The target is an archease domain-containing protein, or possibly one domain of it. Its sequence is: MGTIELLDHTADVGLQVHGRDLDDLFRTCAQGLMDYVVANRHEVRTEVVESVSLRADSPEELLMAWLSELIFRVETRQRVYAMFQVQVAEHGKSLTAELLGEPIDPHRHLLDHEVKAVTRHDFQLSRTDQGWTARFILDI

The binder is a nanobody, numbered sequentially rather than by an antibody scheme, and it starts as: EVQLVESGGGLVQAGESLRLSCAASGSIFGILQWGWYRQPPGKQREGVAAITDFGYELYAESVKGRFAISKANAKNTVYLQMNSLRPEDTAVYYCKVVQSGNKYWGQGTQVTVSS

A model of the two together, with the target as the first chain:
């Protein structure tokens, strides 16, 4: 008789996000990602402003690109962000944003988790009666 | 386990180009992202470029427009085309792979850009 062992893959976390419109959804996704990275996001200062401009063929691809861009910037610029100003246009195919934050300071920032990538597994972006909802998994 | 082997480094003059390669082997299913990092002399390792498993390309600001990342899925190989090289691009270049909560690194390849 063969046996099966389920391996615990605790290398990811799922987020479900609601927004009133795509601007609000994309902003809230960024906030959720950053809350997971830095537990005291409300104490991150807005000393530096970074601009982002993205294009994609669909709202789903745009959201995946947006999350990937943020993850990359945290790692490569060694920054965390407190606030996001986001405009989504062209029916979810274009994004411009400003990221307001500061360099990571291990003495002030409660860095809870490293986020390594966003995955395509269980990635969803849907319109609802009250706006939009997104579900995605982060590799940690 | 994923094993990574970089190649293509060398000595070049400013303004010239190089192409780096990184071949992946081992348990290569489920790779989420390939990346290139570099460690300049006496400095911390820094991110240069990455490409996700859905094809989105990411670049550090200092290399945008000069460097291009690509992958050949049939060969399990990622490339970094480095154009218009500058002395400040001098570094050991490392390949990185993200897979299911793990990061795997290559041994690095030296790139030296003389003025």
């Amino acid at each position: 008789m063969g046996t099966i062992e389920l391996l615990d893959h605790t290398a990811d976390v799922g987020l479900q996000v609601h927004g009133r419109d795509l601007d609000d959804l994309f902003r809230t996704c960024a906030q959720g990602l950053m809350d997971y990275v830095v537990a005291n996001r409300h104490e991150v200062r807005t000393e530096v402003v970074e601009s982002v401009s993205l294009r994609a063929d669909s709202p789903e691809e745009l959201l995946m690109a947006w999350l990937s861009e943020l993850i990359f910037r945290v790692e490569t610029r060694q920054r965390v962000y407190a606030m996001f100003q986001v405009q989504v246009a062209e029916h979810g195919k274009s994004l411009t944003a400003e990221l307001l934050g500061e360099p990571i300071d291990p003495h002030r920032h409660l860095l809870d988790h490293e986020v390594k990538a966003v995955t395509r597994h269980d990635f969803q972006l849907s319109r609802t009666d009250q706006g939009w909802t997104a579900r995605f998994i982060l590799d940690i | 386990e994923v094993q990574l082997v970089e190649s293509g480094g060398g000595l070049v003059q400013a303004g010239e180009s190089l192409r780096l390669s990184c071949a992946a082997s081992g348990s290569i299913f489920g790779i989420l992202q390939w990346g290139w990092y570099r460690q300049p002399p006496g400095k911390q390792r820094e991110g240069v470029a990455a490409i996700t498993d859905f094809g989105y390309e990411l670049y550090a600001e200092s290399v945008k427009g000069r460097f291009a990342i690509s992958k050949a899925n049939a060969k399990n190989t990622v490339y970094l085309q480095m154009n218009s090289l500058r002395p400040e691009d001098t570094a050991v270049y490392y390949c990185k792979v993200v897979q299911s909560g793990n990061k795997y690194w290559g041994q690095g390849t030296q790139v030296t850009v003389s003025s």

The site spans a helical stretch of the target, from Met64 to Arg77, and nearby strands and loops, including Glu114 to Arg120 and Asp139. All structures and outcomes here are computed, and none is measured. Replacements are always in the binder, and each candidate is built on, and compared with, the best design so far.

Problem: What would you expect from proline in place of Phe54?

Solution: Expect much weaker binding. In CDR2, Phe54 rests against the target's Met64, Val118 and Arg120. With proline, no reliable complex emerges, perhaps because it removes the aromatic surface and constrains the backbone.

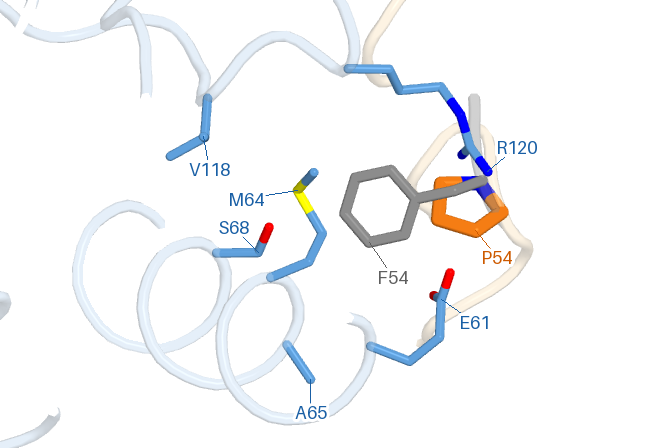
Proline at 54 near the target's Met64, Val118 and Arg120, with the old side chain gray, the new one orange and target residues blue. Each close-up shows one of several predicted models, with close polar atoms joined by dashes; a bond that most other predictions lack is treated as absent in the text.

Problem: Where does a candidate with alanine in place of Gln33 and serine in place of Phe54 stand?

Solution: Far behind in predicted binding, with no dependable placement. Gln33, in CDR1, only grazes the target's Lys116 and Ala117, so losing the ring at 54 is the likelier cause.

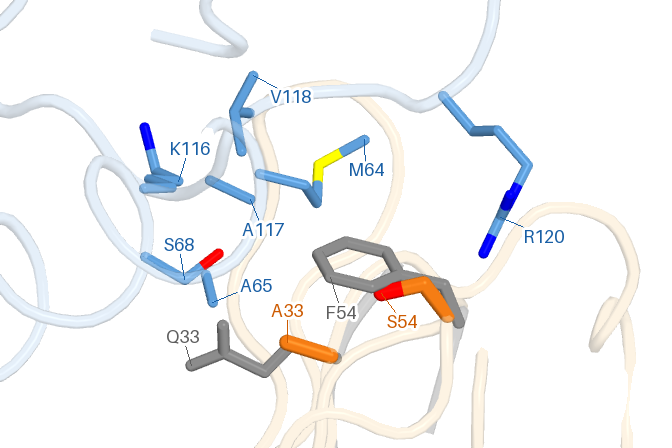
Alanine at 33 and serine at 54, with the target's Met64, Lys116 and Arg120.

Problem: How should serine in place of both Phe29 and Gly101 be ranked?

Solution: Far lower in predicted binding. Ser101, in CDR3, keeps glycine's backbone hydrogen bonds to the target's Lys116 and Asp139 and adds a bond to the backbone of Ile140. Position 29 has no consistent target contact either way, so contacts leave the drop unexplained.

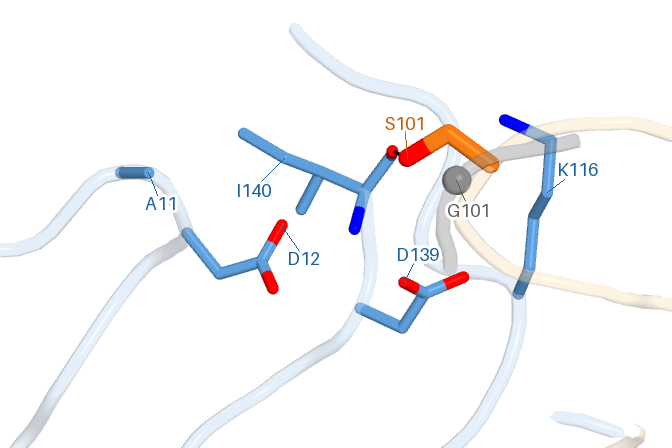
Serine at 101 beside the target's Lys116, Asp139 and Ile140.

Problem: Does affinity improve with aspartate in place of Leu32 and tyrosine in place of Val98?

Solution: No, predicted affinity falls sharply, and the binder's position becomes uncertain. Leu32 lies against the target's Ala117, Thr119 and Asp139, and Val98 against its Lys116. A negative charge near Asp139 could repel, and tyrosine could crowd.

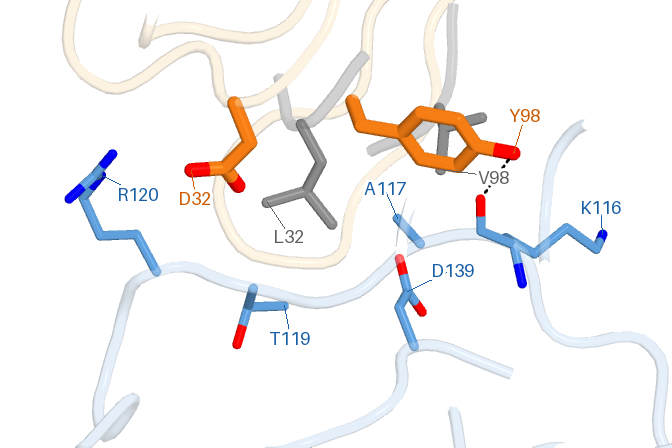
Aspartate at 32 and tyrosine at 98, with the target's Lys116, Ala117 and Asp139.

Problem: Do phenylalanine in place of Val98 and serine in place of Gly101 tend to improve or spoil binding?

Solution: They are predicted to spoil it badly, leaving no trustworthy complex. Both aromatic replacements at 98 accompany this result, suggesting limited room beside the target's Lys116, though neither is tested alone.

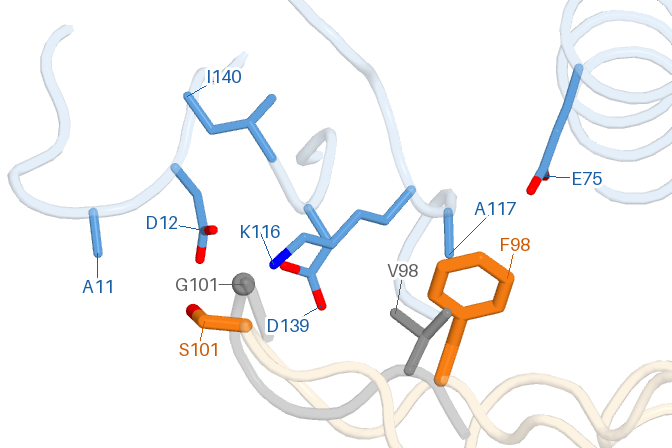
Phenylalanine at 98 and serine at 101 near the target's Lys116 and Asp139.

Problem: What would you expect from phenylalanine in place of Leu32 and threonine in place of Asp53?

Solution: Expect far weaker binding, with no settled arrangement. The ring may not fit leucine's spot on the target's Ala117 and Thr119, and threonine cannot reproduce Asp53's salt bridge to the target's Arg120.

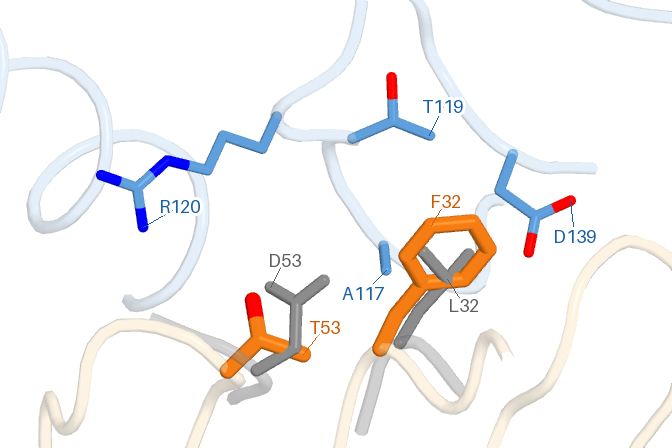
Phenylalanine at 32 and threonine at 53, with the target's Ala117, Thr119 and Arg120.

Problem: Where do serine in place of Gly101 and tyrosine in place of Lys103 leave the design?

Solution: Ahead in predicted binding, and both are kept. Ser101 hydrogen-bonds to the target's Asp12 and Asp139. Lys103's salt bridge to the target's Glu114 gives way to a hydrogen bond, while Tyr103 lies against both Glu114 and Lys116. Tyrosine may help by adding surface and removing a positive charge beside Lys116, but the two contributions cannot be separated.

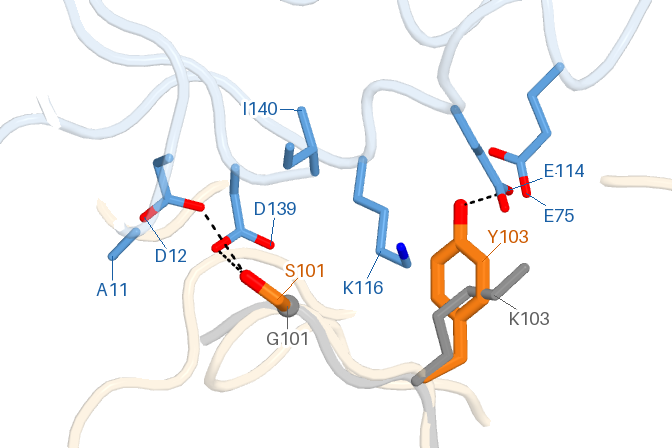
Serine at 101 and tyrosine at 103, with the target's Asp12, Glu114, Lys116 and Asp139.

Problem: How should isoleucine in place of Leu32 and glutamine in place of Asp53 be ranked?

Solution: Far lower in predicted binding, without a credible placement. Asp53 by now only brushes the target's Arg120, so a lost salt bridge is a poor explanation. Leucine's exact shape may matter, since isoleucine branches closer to the backbone.

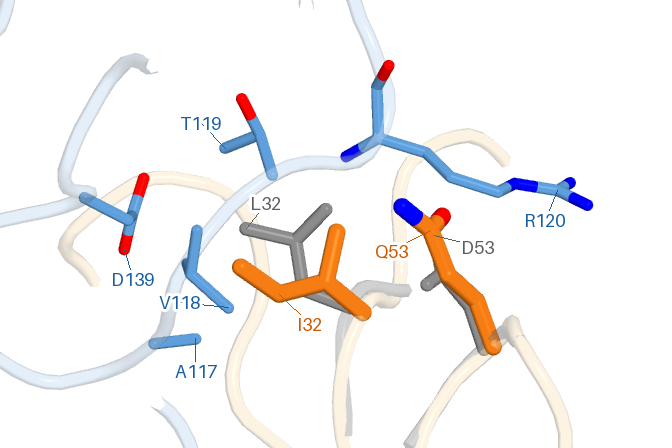
Isoleucine at 32 and glutamine at 53, laid onto the earlier design's pose, near the target's Ala117, Thr119 and Arg120.

Problem: Does affinity improve with phenylalanine in place of Leu58 and leucine in place of Ser100?

Solution: No, computed affinity drops steeply. Phe58 keeps leucine's contacts with the target's Glu69 and Phe72 but loses Ser68, while the binder's Tyr56 gains packing on the target's Leu54 and Glu69. Position 100 hardly reaches the target either way. A rigid ring may sit poorly on the helix, though these contacts say little about so large a loss.

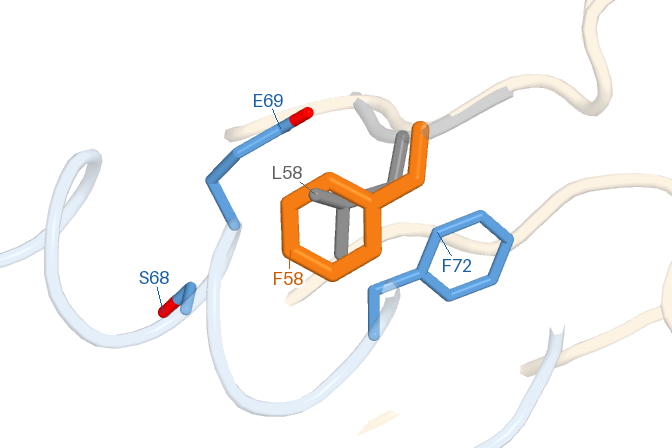
Phenylalanine at 58 by the target's Ser68, Glu69 and Phe72.

Problem: Does tryptophan in place of Tyr56 tend to improve or spoil binding?

Solution: It is predicted to spoil it greatly. Tryptophan still touches the target's Ala65 and reaches its Leu54 and Arg55, but tyrosine's hydrogen bond to Glu69 disappears. The extra surface apparently cannot make up for that bond.

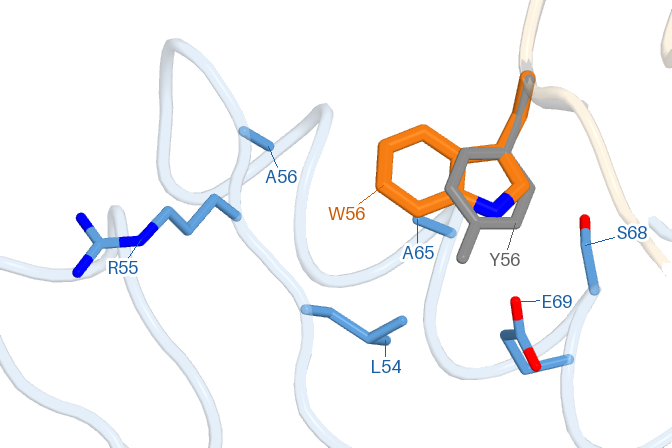
Tryptophan at 56 among the target's Leu54, Arg55, Ala65 and Glu69.

Problem: What would you expect from arginine in place of Gln33 and methionine in place of Leu58?

Solution: Expect stronger binding, and both carry forward. Where glutamine scarcely meets the target, Arg33 forms a salt bridge with its Glu75. Flexible Met58 keeps the target's Ser68 and Phe72 but releases Glu69, and the binder's Tyr56 gains packing on the target's Leu54, Ser68 and Glu69. The new charge pair is a plausible cause, though neither replacement is isolated.

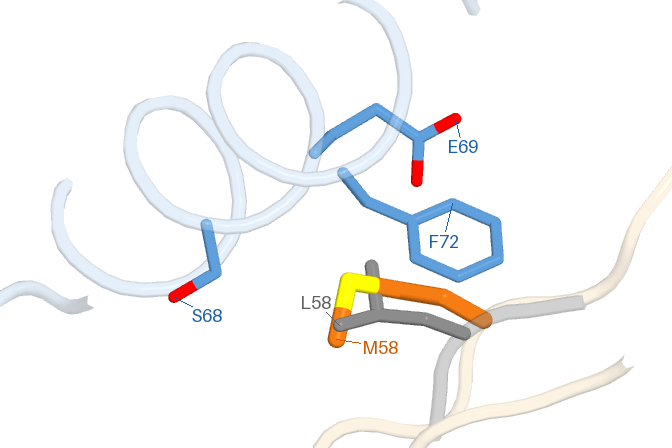
Methionine at 58 by the target's Ser68, Glu69 and Phe72.

Problem: Where does a candidate with tyrosine in place of Leu32 and isoleucine in place of Thr52 stand?

Solution: Far behind in predicted binding. Tyr32 leaves the target's Ala117 and Asp139, lying on Thr119 and Arg120. Position 52 goes from grazing the target's Ser68 to packing on Ala65. The binder shifts, its Arg33 losing the target's Glu75 and its Phe54 losing Arg120, so added bulk may dislodge useful contacts.

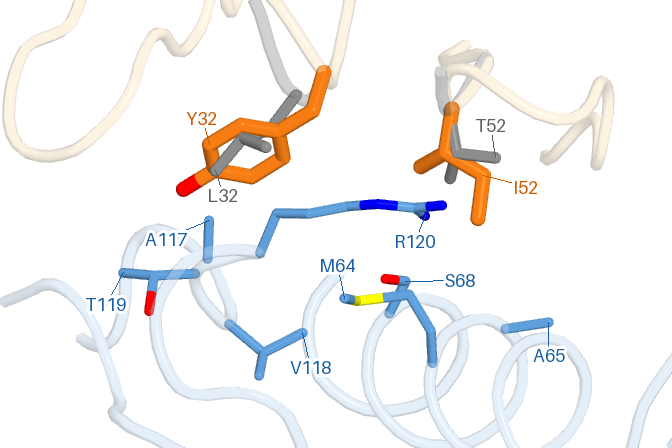
Tyrosine at 32 and isoleucine at 52 near the target's Ala65, Thr119 and Arg120, with the old binder laid onto the new pose.

Problem: How should arginine in place of Lys96 be ranked?

Solution: Higher in predicted binding, so it is kept. Both residues form a salt bridge from CDR3 to the target's Glu75, so the contacts alone do not explain the gain. Arginine's broad, flat charged group may meet the carboxylate better.

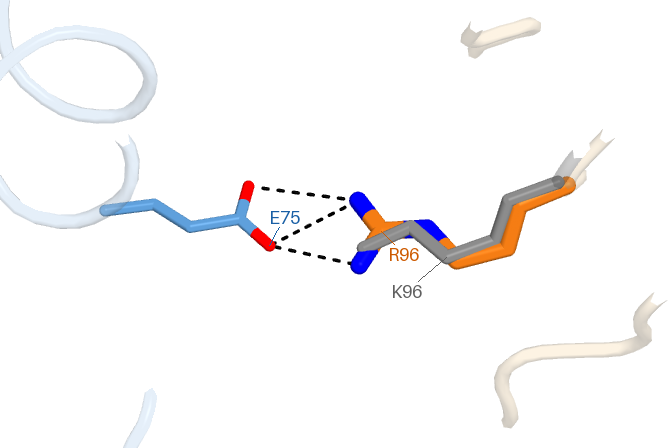
Arginine at 96 with the target's Glu75.

Problem: Does affinity improve with histidine in place of Arg33 and asparagine in place of Asp53?

Solution: No, predicted affinity drops. Shorter and mostly neutral, histidine loses the salt bridge to the target's Glu75 and only skims Lys116 and Ala117. Asparagine loosens Asp53's current packing on the target's Arg120. Either loss could contribute.

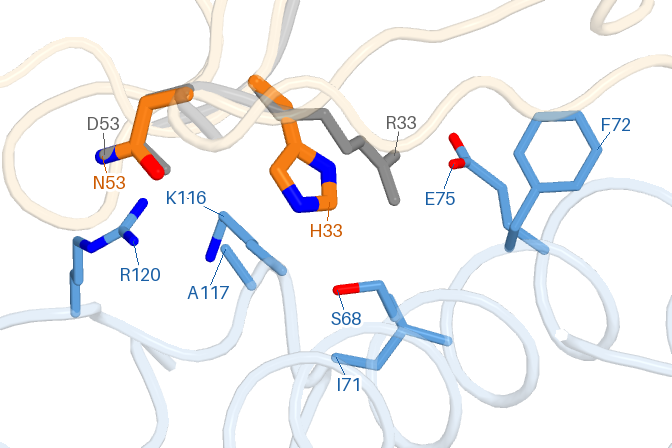
Histidine at 33 and asparagine at 53, with the target's Glu75, Lys116 and Arg120.

Problem: Do tryptophan in place of Tyr56 and lysine in place of Ser100 tend to improve or spoil binding?

Solution: Neither, by prediction, and they are not kept. This time tryptophan retains the hydrogen bond to the target's Glu69, along with packing on Leu54 and Ala65, and the binder's Met58 takes over packing on Glu69. Lys100 hardly touches the target's Asp139. The preserved bond may explain why tryptophan is now tolerated, though other binder residues also differ.

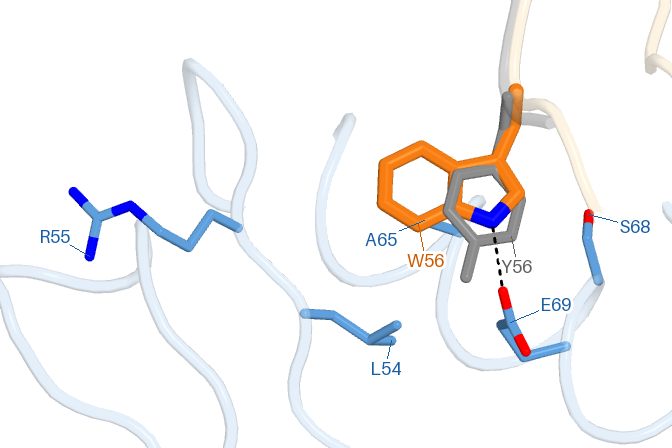
Tryptophan at 56 near the target's Leu54, Ala65 and Glu69.

Problem: What would you expect from histidine in place of Tyr103?

Solution: Expect much weaker binding. Histidine loses the hydrogen bond and packing with the target's Glu114 and merely brushes Lys116. The binder's Ser101 loses a backbone bond to that lysine, although its Arg96 gains a salt bridge to Glu114. Tyrosine's reach and hydroxyl appear important.

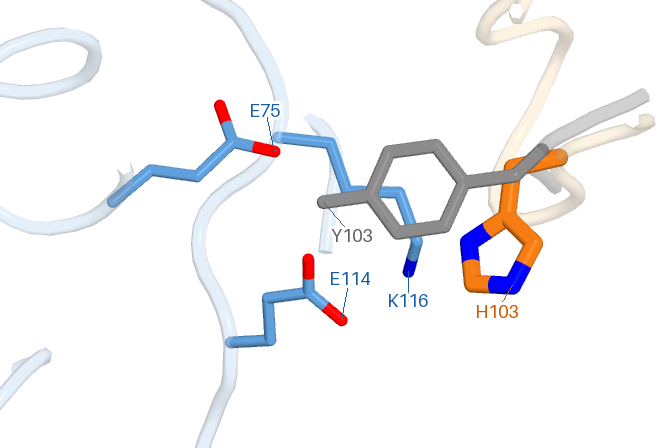
Histidine at 103 by the target's Glu114 and Lys116.

Problem: Where do asparagine in place of Tyr56 and aspartate in place of Ser101 leave the design?

Solution: Far behind in predicted binding. Asn56 keeps only the target's Ala65, giving up Leu54 and Glu69. Asp101 loses the backbone bond to the target's Lys116 and brings negative charge close to its Asp12 and Asp139. Lost contact and repulsion may both count.

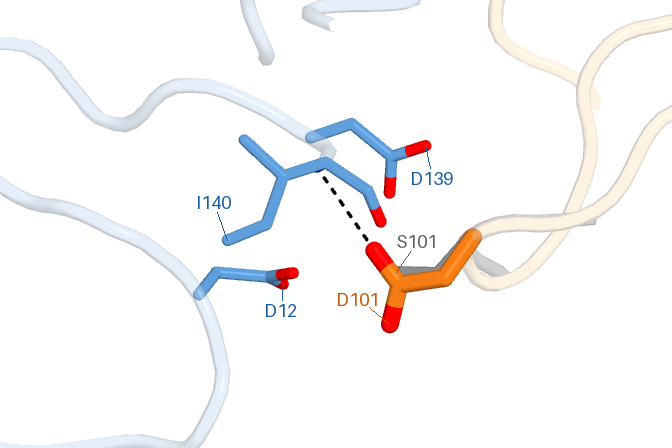
Aspartate at 101 near the target's Asp12, Asp139 and Ile140.

The best design overall carries Arg33, Met58, Arg96, Ser101 and Tyr103. It is predicted to bind far better than the start, with a confidently modelled interface: EVQLVESGGGLVQAGESLRLSCAASGSIFGILRWGWYRQPPGKQREGVAAITDFGYEMYAESVKGRFAISKANAKNTVYLQMNSLRPEDTAVYYCRVVQSSNYYWGQGTQVTVSS

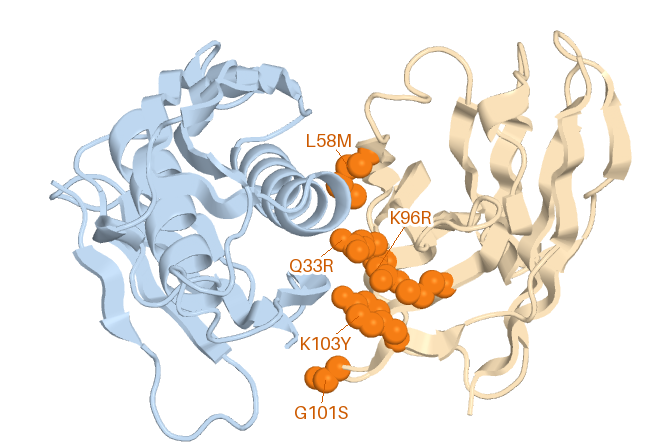
The final complex, with the target pale blue, the binder pale orange and side chains that differ from the start as orange spheres.

Against this target, the predictions favor arginines at binder positions 33 and 96, which join the binder's Tyr37 around the target's Glu75. They favor an aromatic ring at 54 against the target's Met64 and Arg120, a ring at 56 that hydrogen-bonds to its Glu69, and tyrosine at 103 across its Glu114 and Lys116. On evidence from paired replacements, they also favor keeping Leu32, Asp53 and Val98, with methionine at 58 on the target's Phe72 and a small, neutral residue at 101 beside its Asp139. They argue against shrinking the rings at 54, 56 or 103 and, less certainly, against aromatic bulk at 32, 58 or 98 and negative charge near the target's Asp12 and Asp139.